# Fitting a helical minibinder to a HicB-like antitoxin domain

Covering a surface of strands, loops and helices poses a chemical problem. Burying nonpolar atoms is favorable, but any polar group stripped of water needs a new partner, and both demands must be met without crowding. The site here, on a HicB-like antitoxin of toxin-antitoxin system domain-containing protein from Hyphomicrobiales, mixes aromatic rings, small residues and acidic side chains.

Target sequence: MHYVALMHKDPDSAYGVSFPDLPGCYSAGDTVEEATRNATEGLGAFVRWMEADGDIVPAPRPPDQIMADPALVEDRRGAVLVLIPLVRDLGSTTRINVSLDLGLLEAIDAAAKHRKQTRSAFIASAVRKELAA

Starting minibinder, 92 residues: MLRFNLAPSIKKDPLQFARYALQDFRREIRQAAEEGRSDAELERIRDRYRALLRFIAREAGGESPEKREIIEEAERALDEELEEAREEARRR

Co-folded model of the target and the binder:
Amino acid sequence: MHYVALMHKDPDSAYGVSFPDLPGCYSAGDTVEEATRNATEGLGAFVRWMEADGDIVPAPRPPDQIMADPALVEDRRGAVLVLIPLVRDLGSTTRINVSLDLGLLEAIDAAAKHRKQTRSAFIASAVRKELAA
Amino acid sequence: MLRFNLAPSIKKDPLQFARYALQDFRREIRQAAEEGRSDAELERIRDRYRALLRFIAREAGGESPEKREIIEEAERALDEELEEAREEARRR
């Protein structure tokens, strides 16, 4: 399931992302890749919170309907259309989705097992060390 | 009520977030007025976007006079457009 997002970039600004079907769901990033990643995380969180509040989540409209909607003329001006996947956040904790090389993931799991840590604990420890450097 | 996990992203460009919020509000309030929705419904829409704009200002750090001024303009636009929507609703 994907929602249509509109990505904007002004000179000397970050890349901005908004969702026409989800007013109030915004993100930004310093690159297209970062903005897309932040939009994916933001979409998941926004939908999770709507569901937790008991709100009806608007169904995604296909790109043709977004492009034809006269109420969205200003929203579309200068925008690039991007399809952002809805990735459901199922946890009572913070969850993230990452893509890792399989060989790297196997090395991570082997190292975590050696240290008697979960995958998540090993990753968090390594990142804290890198951020403290 | 704010439903965002936006903290890292909002700091990248809080002014763009404020512009998106105002744009969404303008579209939503005008549609609600055309549909003949009550004053209470229009006020709930405005209060939701006011809360969003205040959240954006807090995340921006609140130390930039330029960012504060833009947010203040967006807040004035909320009130002005709500008053216009109320007038249209009364005429119906």

All structures and binding effects described here are computed, and none is measured. Each candidate is compared with the reference, meaning the best design so far. Target residues are labeled as such; all others belong to the binder.

## Candidate 1: Y20Q and A21F

Together, Y20Q and A21F in helix 2 are expected to hurt binding severely. In the reference, Y20 lies against target H8, G16, V17, S18 and Y26, hydrogen bonding to the histidine and to the backbone of target G16 and V17. A21 sits against target Y26.

The candidate has no reliable modelled placement, so its new contacts are unknown. Glutamine removes a broad ring and phenylalanine adds bulk in a close space; either could be responsible. The starting design remains the reference.

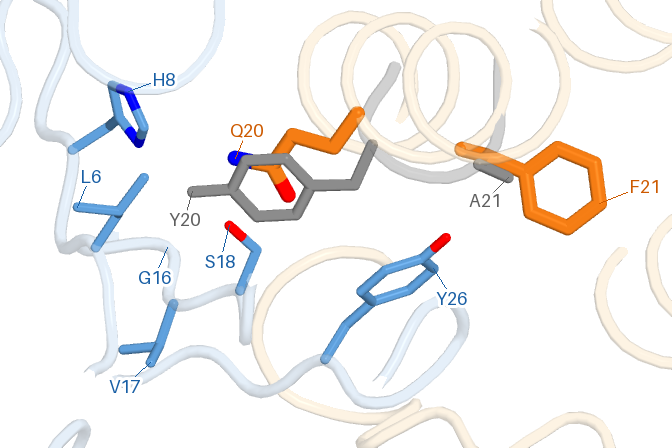
Y20Q and A21F are overlaid on the reference pose near target H8, G16 and Y26, with old side chains gray, new ones orange and target residues blue. Throughout, dashed lines are the polar contacts of just the one model drawn; the text counts only contacts that most of the models share.

## Candidate 2: F17M and Y20G

The helix 2 substitutions F17M and Y20G are expected to hurt greatly. F17 normally rests against target Y26 and S27, next to the patch covered by Y20. Again, the binder cannot be placed with confidence.

Methionine stays nonpolar but lacks a flat face, while glycine removes the side chain altogether and tends to destabilize helices. Lost packing and a weaker helix are both plausible causes.

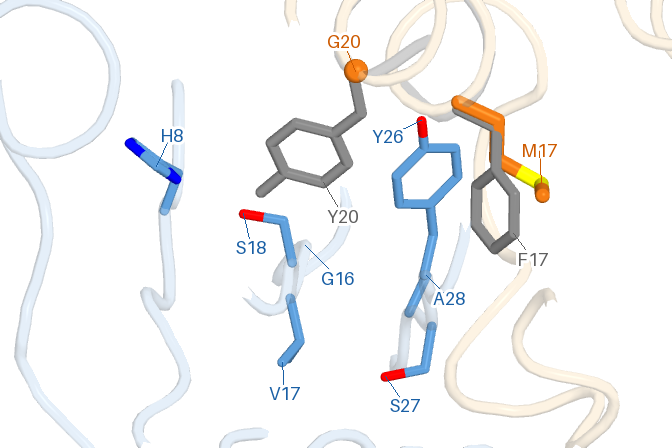
F17M and Y20G are laid onto the reference pose beside target H8, S18, Y26 and S27.

## Candidate 3: S9Q and Y49W

Combining S9Q in helix 1 with Y49W in helix 3 is expected to help. S9 touches target S27 and N38 and hydrogen bonds to the backbone of target A28; Q9 lies against the same residues, without that bond in this model. Y49 only grazes target P23 and Y26, whereas binder W49 settles against target P23 and G24.

The larger indole may cover this proline and glycine loop better, although neither substitution is tested alone. Packing between R3 and target M50, and between A21 and target Y26, is lost. Both substitutions carry forward into the new reference.

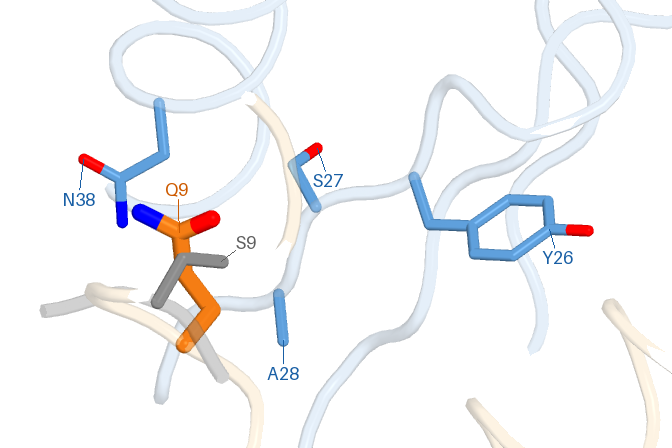
S9Q is shown with target Y26, S27, A28 and N38.

## Candidate 4: F17E and Y20F

F17E with Y20F is expected to hurt substantially. F17 spans target Y26, S27 and A28, but E17 reaches only the tyrosine. F20 keeps the ring's packing partners and loses the hydrogen bonds. The binder shifts, separating Q9 from target N38 and breaking the salt bridge from K12 to target E34.

Putting a carboxylate where a nonpolar ring sat probably carries a desolvation cost. This pair alone cannot distinguish that cost from the loss of the hydroxyl.

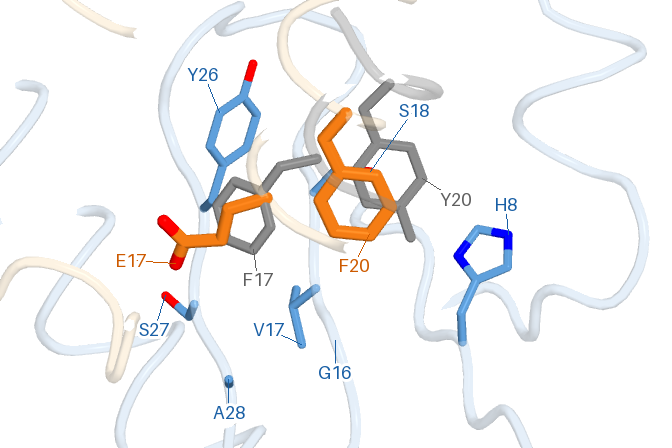
F17E and Y20F appear beside target H8, S18, Y26, S27 and A28.

## Candidate 5: Y20H and W49Y

Y20H, paired with the reversal W49Y, is expected to hurt badly. H20 retains its contacts with target Y26 but leaves target H8, G16, V17 and S18. Y49 touches target P23 without covering target G24. The pose moves, and K12 loses its pairing with target E34.

Both rings become smaller, so reduced coverage is a reasonable explanation, with the share of each unresolved.

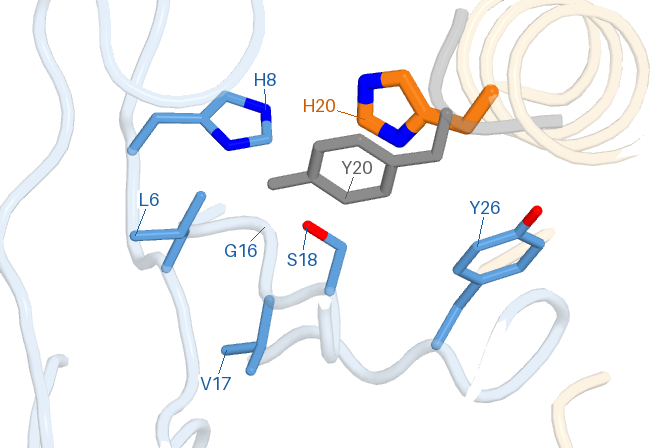
Y20H is drawn among target H8, G16, V17, S18 and Y26.

## Candidate 6: K12N

On its own, K12N in helix 1 is expected to hurt. Lysine runs along target A28 and G29 and forms salt bridges with target D30 and E34. Asparagine merely brushes target A14 and D30.

Because this is a single substitution, the effect belongs to position 12. The likely requirement is a side chain long enough to cross the strand and deliver positive charge to the acids beyond it.

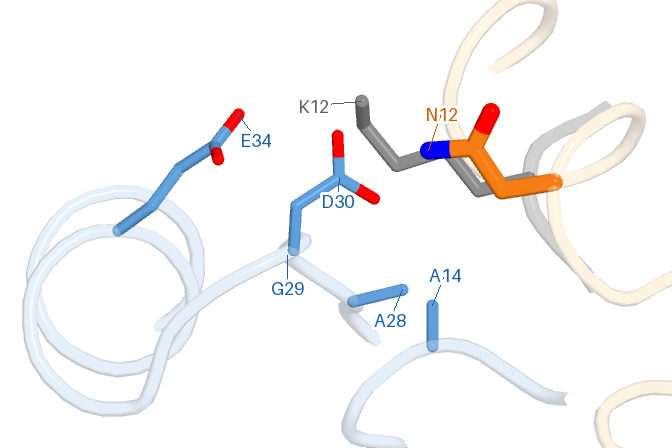
K12N is shown near target A14, A28, G29, D30 and E34.

## Candidate 7: D24V and L52I

D24V in helix 2 and L52I in helix 3 are expected to hurt severely. D24 hydrogen bonds to target Y26 and the backbone of target G24, despite sitting near the like charge of target D75. Valine's side chain can make neither bond.

The binder adopts a different pose, with V24 against target W49. I52 meets target S27, whereas L52 only skims target Y26. These new contacts accompany a poorer design, suggesting that the aspartate's directional bonds help set the original orientation.

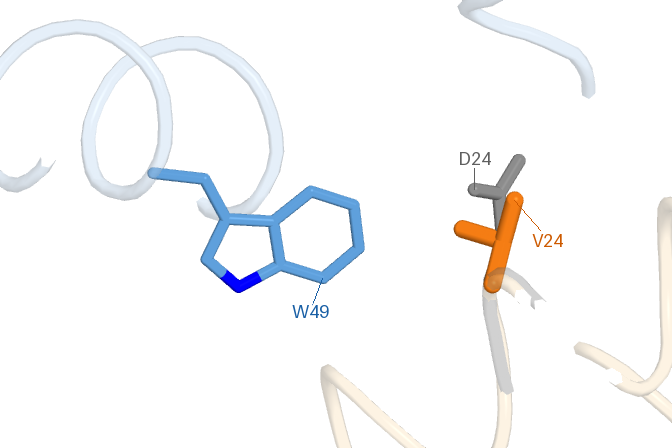
D24V appears near target W49, with the reference binder laid onto the new pose.

## Candidate 8: R19Y and A21L

In helix 2, R19Y plus A21L is expected to hurt considerably. R19 gives up a salt bridge with target D10 for a glancing tyrosine contact with target E74. L21 loses the hydrogen bond that the A21 backbone makes to target Y26, and K12 parts from target E34.

Leucine has the same backbone groups as alanine, so its bulk may be preventing a close approach. The lost positive charge could matter too.

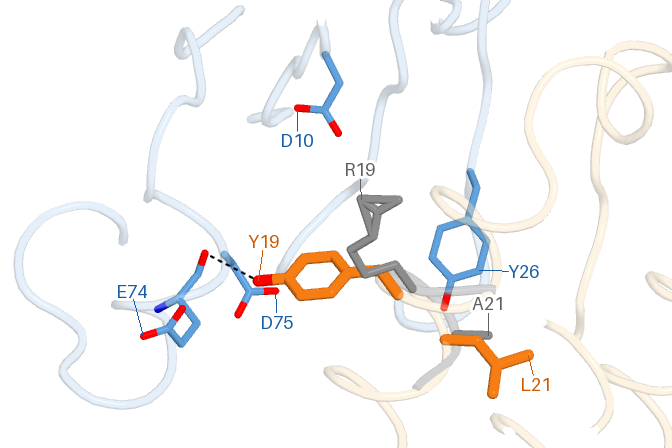
R19Y and A21L are displayed with target D10, Y26, E74 and D75.

## Candidate 9: M1F and A21I

M1F in the N-terminal loop, together with A21I, is expected to hurt. M1 rests on target M50, while F1 makes only faint contact with target W49. I21 touches target Y26 but lacks alanine's backbone hydrogen bond.

The binder shifts, gaining contacts with target S13, G16 and S27 while losing others with target E34, N38 and A71. Every larger residue tried at position 21 accompanies a poorer result, which fits a tight space, although each comes with another substitution.

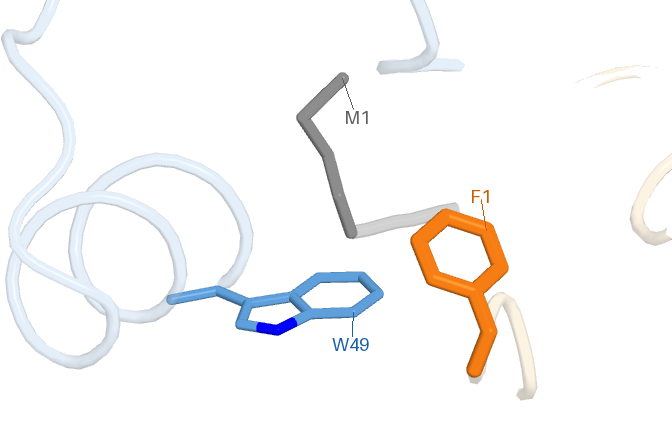
M1F is shown beside target W49, with the reference binder superimposed on the new pose.

## Candidate 10: Q9N and Y20V

The pair Q9N and Y20V is expected to hurt greatly. Q9 lies along target S27, A28 and N38, and Y20 spans the patch between target H8 and Y26. No dependable pose emerges for the candidate.

Asparagine shortens the reach at position 9. Valine is too short to replace a ring and, being beta-branched, is less suited to a helix. Either change may contribute.

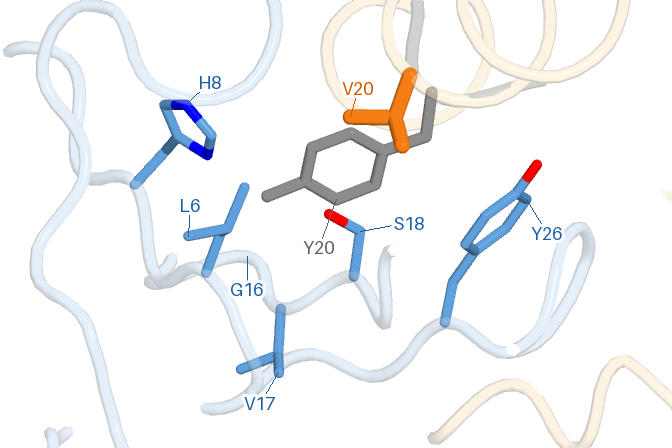
Y20V is overlaid on the reference pose among target H8, G16, V17, S18 and Y26.

## Candidate 11: L2F

L2F, in the N-terminal loop, is expected to help. Leucine hardly reaches target P23 and G24, whereas phenylalanine nestles against A45, F46 and W49 on a target helix.

The ring thus engages a different patch, whose aromatic and methyl groups probably reward a broad nonpolar face. L2F joins S9Q and Y49W in the reference.

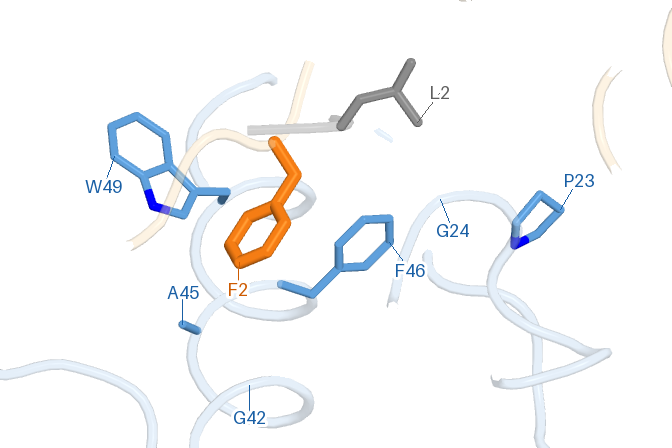
L2F is drawn with target P23, G24, A45, F46 and W49.

## Candidate 12: N5K and Q16I

N5K in the loop and Q16I in helix 2 are together expected to hurt. N5 has no stable partner, while K5 approaches the like charge of target R48. Q16 lightly touches target H8 and D10; I16 instead lies against target S13, A14 and G16.

D13 gains a hydrogen bond to the backbone of target A14, but F2 loses target F46, and K12 loses target G29 and E34. The added packing may come at the expense of more useful contacts.

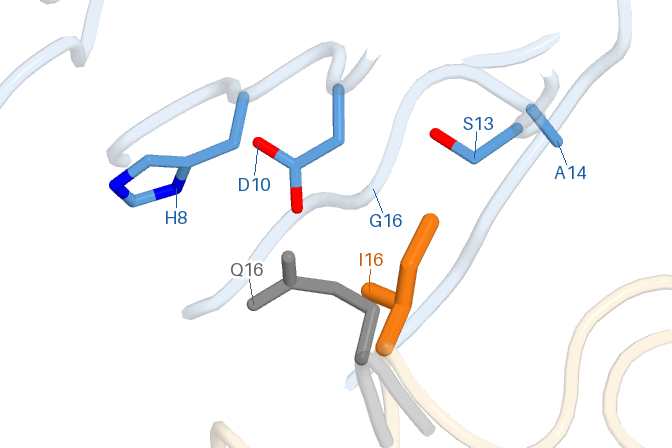
Q16I appears with target H8, D10, S13, A14 and G16.

## Candidate 13: Y20F and Q31E

Y20F with Q31E, both in helix 2, is expected to leave binding about the same. F20 preserves the ring packing and its own backbone hydrogen bond to target Y26, while the hydroxyl's bonds to target H8, G16 and V17 disappear. Position 31 has no lasting target contact in either form.

The ring therefore seems more important than its hydroxyl. This also points toward F17E as the problem in candidate 4, although that design lacks F2. The reference keeps Y20 and Q31.

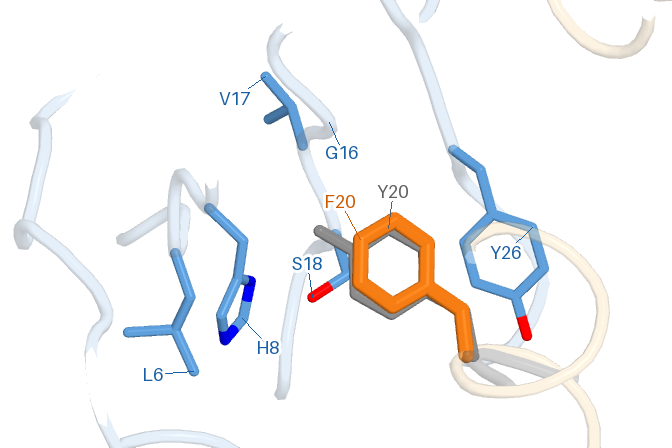
Y20F is shown among target H8, G16, V17, S18 and Y26.

## Candidate 14: Y20F and D24I

Combined with D24I, Y20F is expected to hurt severely. The binder takes a different pose, in which F20 has no persistent partner. I24 meets target W49 in place of the aspartate's partners, target P23, G24 and Y26.

Since Y20F is tolerated in candidate 13, D24I is the likelier cause, though the losses of hydrogen bonds may compound. Both nonpolar replacements of D24 accompany a changed pose.

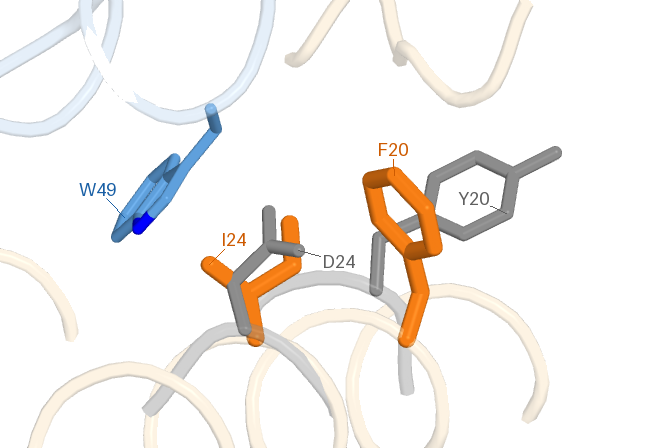
Y20F and D24I are shown with target W49, the reference binder being laid onto the new pose.

## Candidate 15: N5K

N5K alone is expected to make little difference. Where asparagine has no regular contact, lysine now forms a salt bridge with target E41. The cost of desolvating the charges and ordering a flexible side chain may cancel the attraction.

The result suggests that the decline in candidate 12 comes from Q16I or from the combination. N5 stays in the reference.

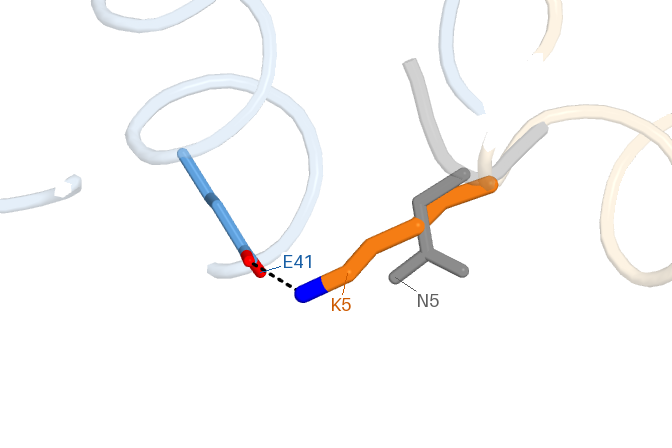
N5K is drawn beside target E41.

## Candidate 16: F4E and Y20N

F4E in the loop, along with Y20N, is expected to hurt greatly. F4 lies against target E41 and A45, whereas E4 finds no lasting partner, perhaps because the glutamates repel. N20 keeps only its contacts with target Y26.

F2 also leaves target A45, F46 and W49. The candidate appears to weaken the loop and helix 2 contacts together, and neither substitution is retained.

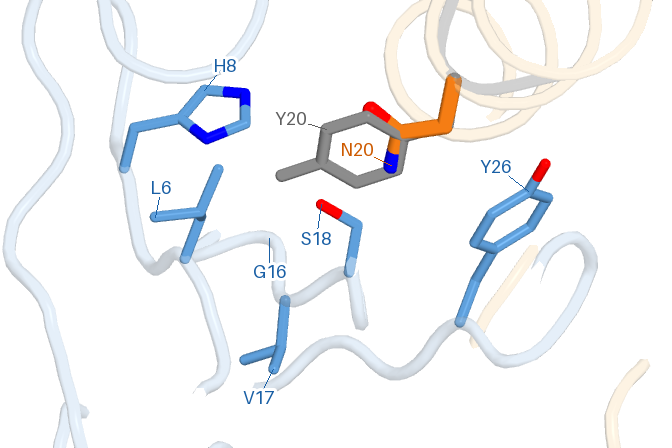
Y20N appears among target H8, G16, V17, S18 and Y26.

## The resulting design: L2F, S9Q and Y49W

The best design overall is candidate 11. It is predicted to bind better than the starting design, and its interface is modelled with confidence.

Final sequence: MFRFNLAPQIKKDPLQFARYALQDFRREIRQAAEEGRSDAELERIRDRWRALLRFIAREAGGESPEKREIIEEAERALDEELEEAREEARRR

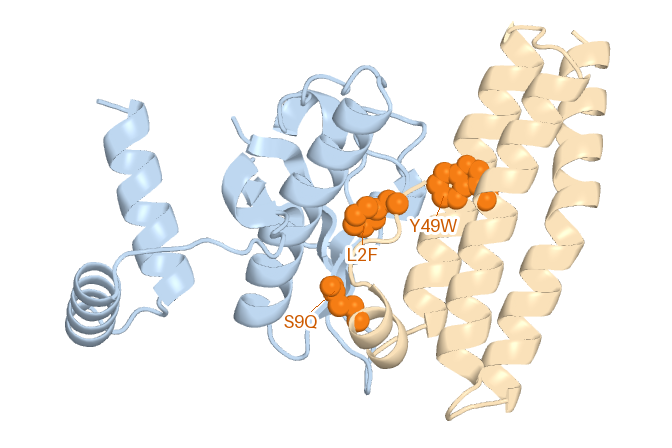
The final complex shows the target in pale blue and the binder in pale orange, with the L2F, S9Q and Y49W side chains as orange spheres.

## What this target wants from a binder

The predictions favor an interface centered on helix 2. Position 20 suits a six-membered aromatic ring, tyrosine or phenylalanine, between target H8 and Y26. Around target Y26, the favored arrangement has a nonpolar ring at 17, a small residue at 21 and a hydrogen-bonding aspartate at 24. These preferences are inferred from paired substitutions.

Single substitutions give more direct support for phenylalanine at 2, against the target's aromatic helical patch, and for a long, positive side chain at 12, near target D30 and E34. Glutamine at 9 and tryptophan at 49 are favored as a pair. F4 adds packing, while R19 and R27 pair with target D10 and D75, respectively.

The predictions argue against shrinking position 20, enlarging 21, making 24 nonpolar, replacing K12 with a short neutral residue, or putting acids at 4 and 17. They also favor judging a new contact by what it displaces, since added packing or an extra salt bridge need not improve the whole interface.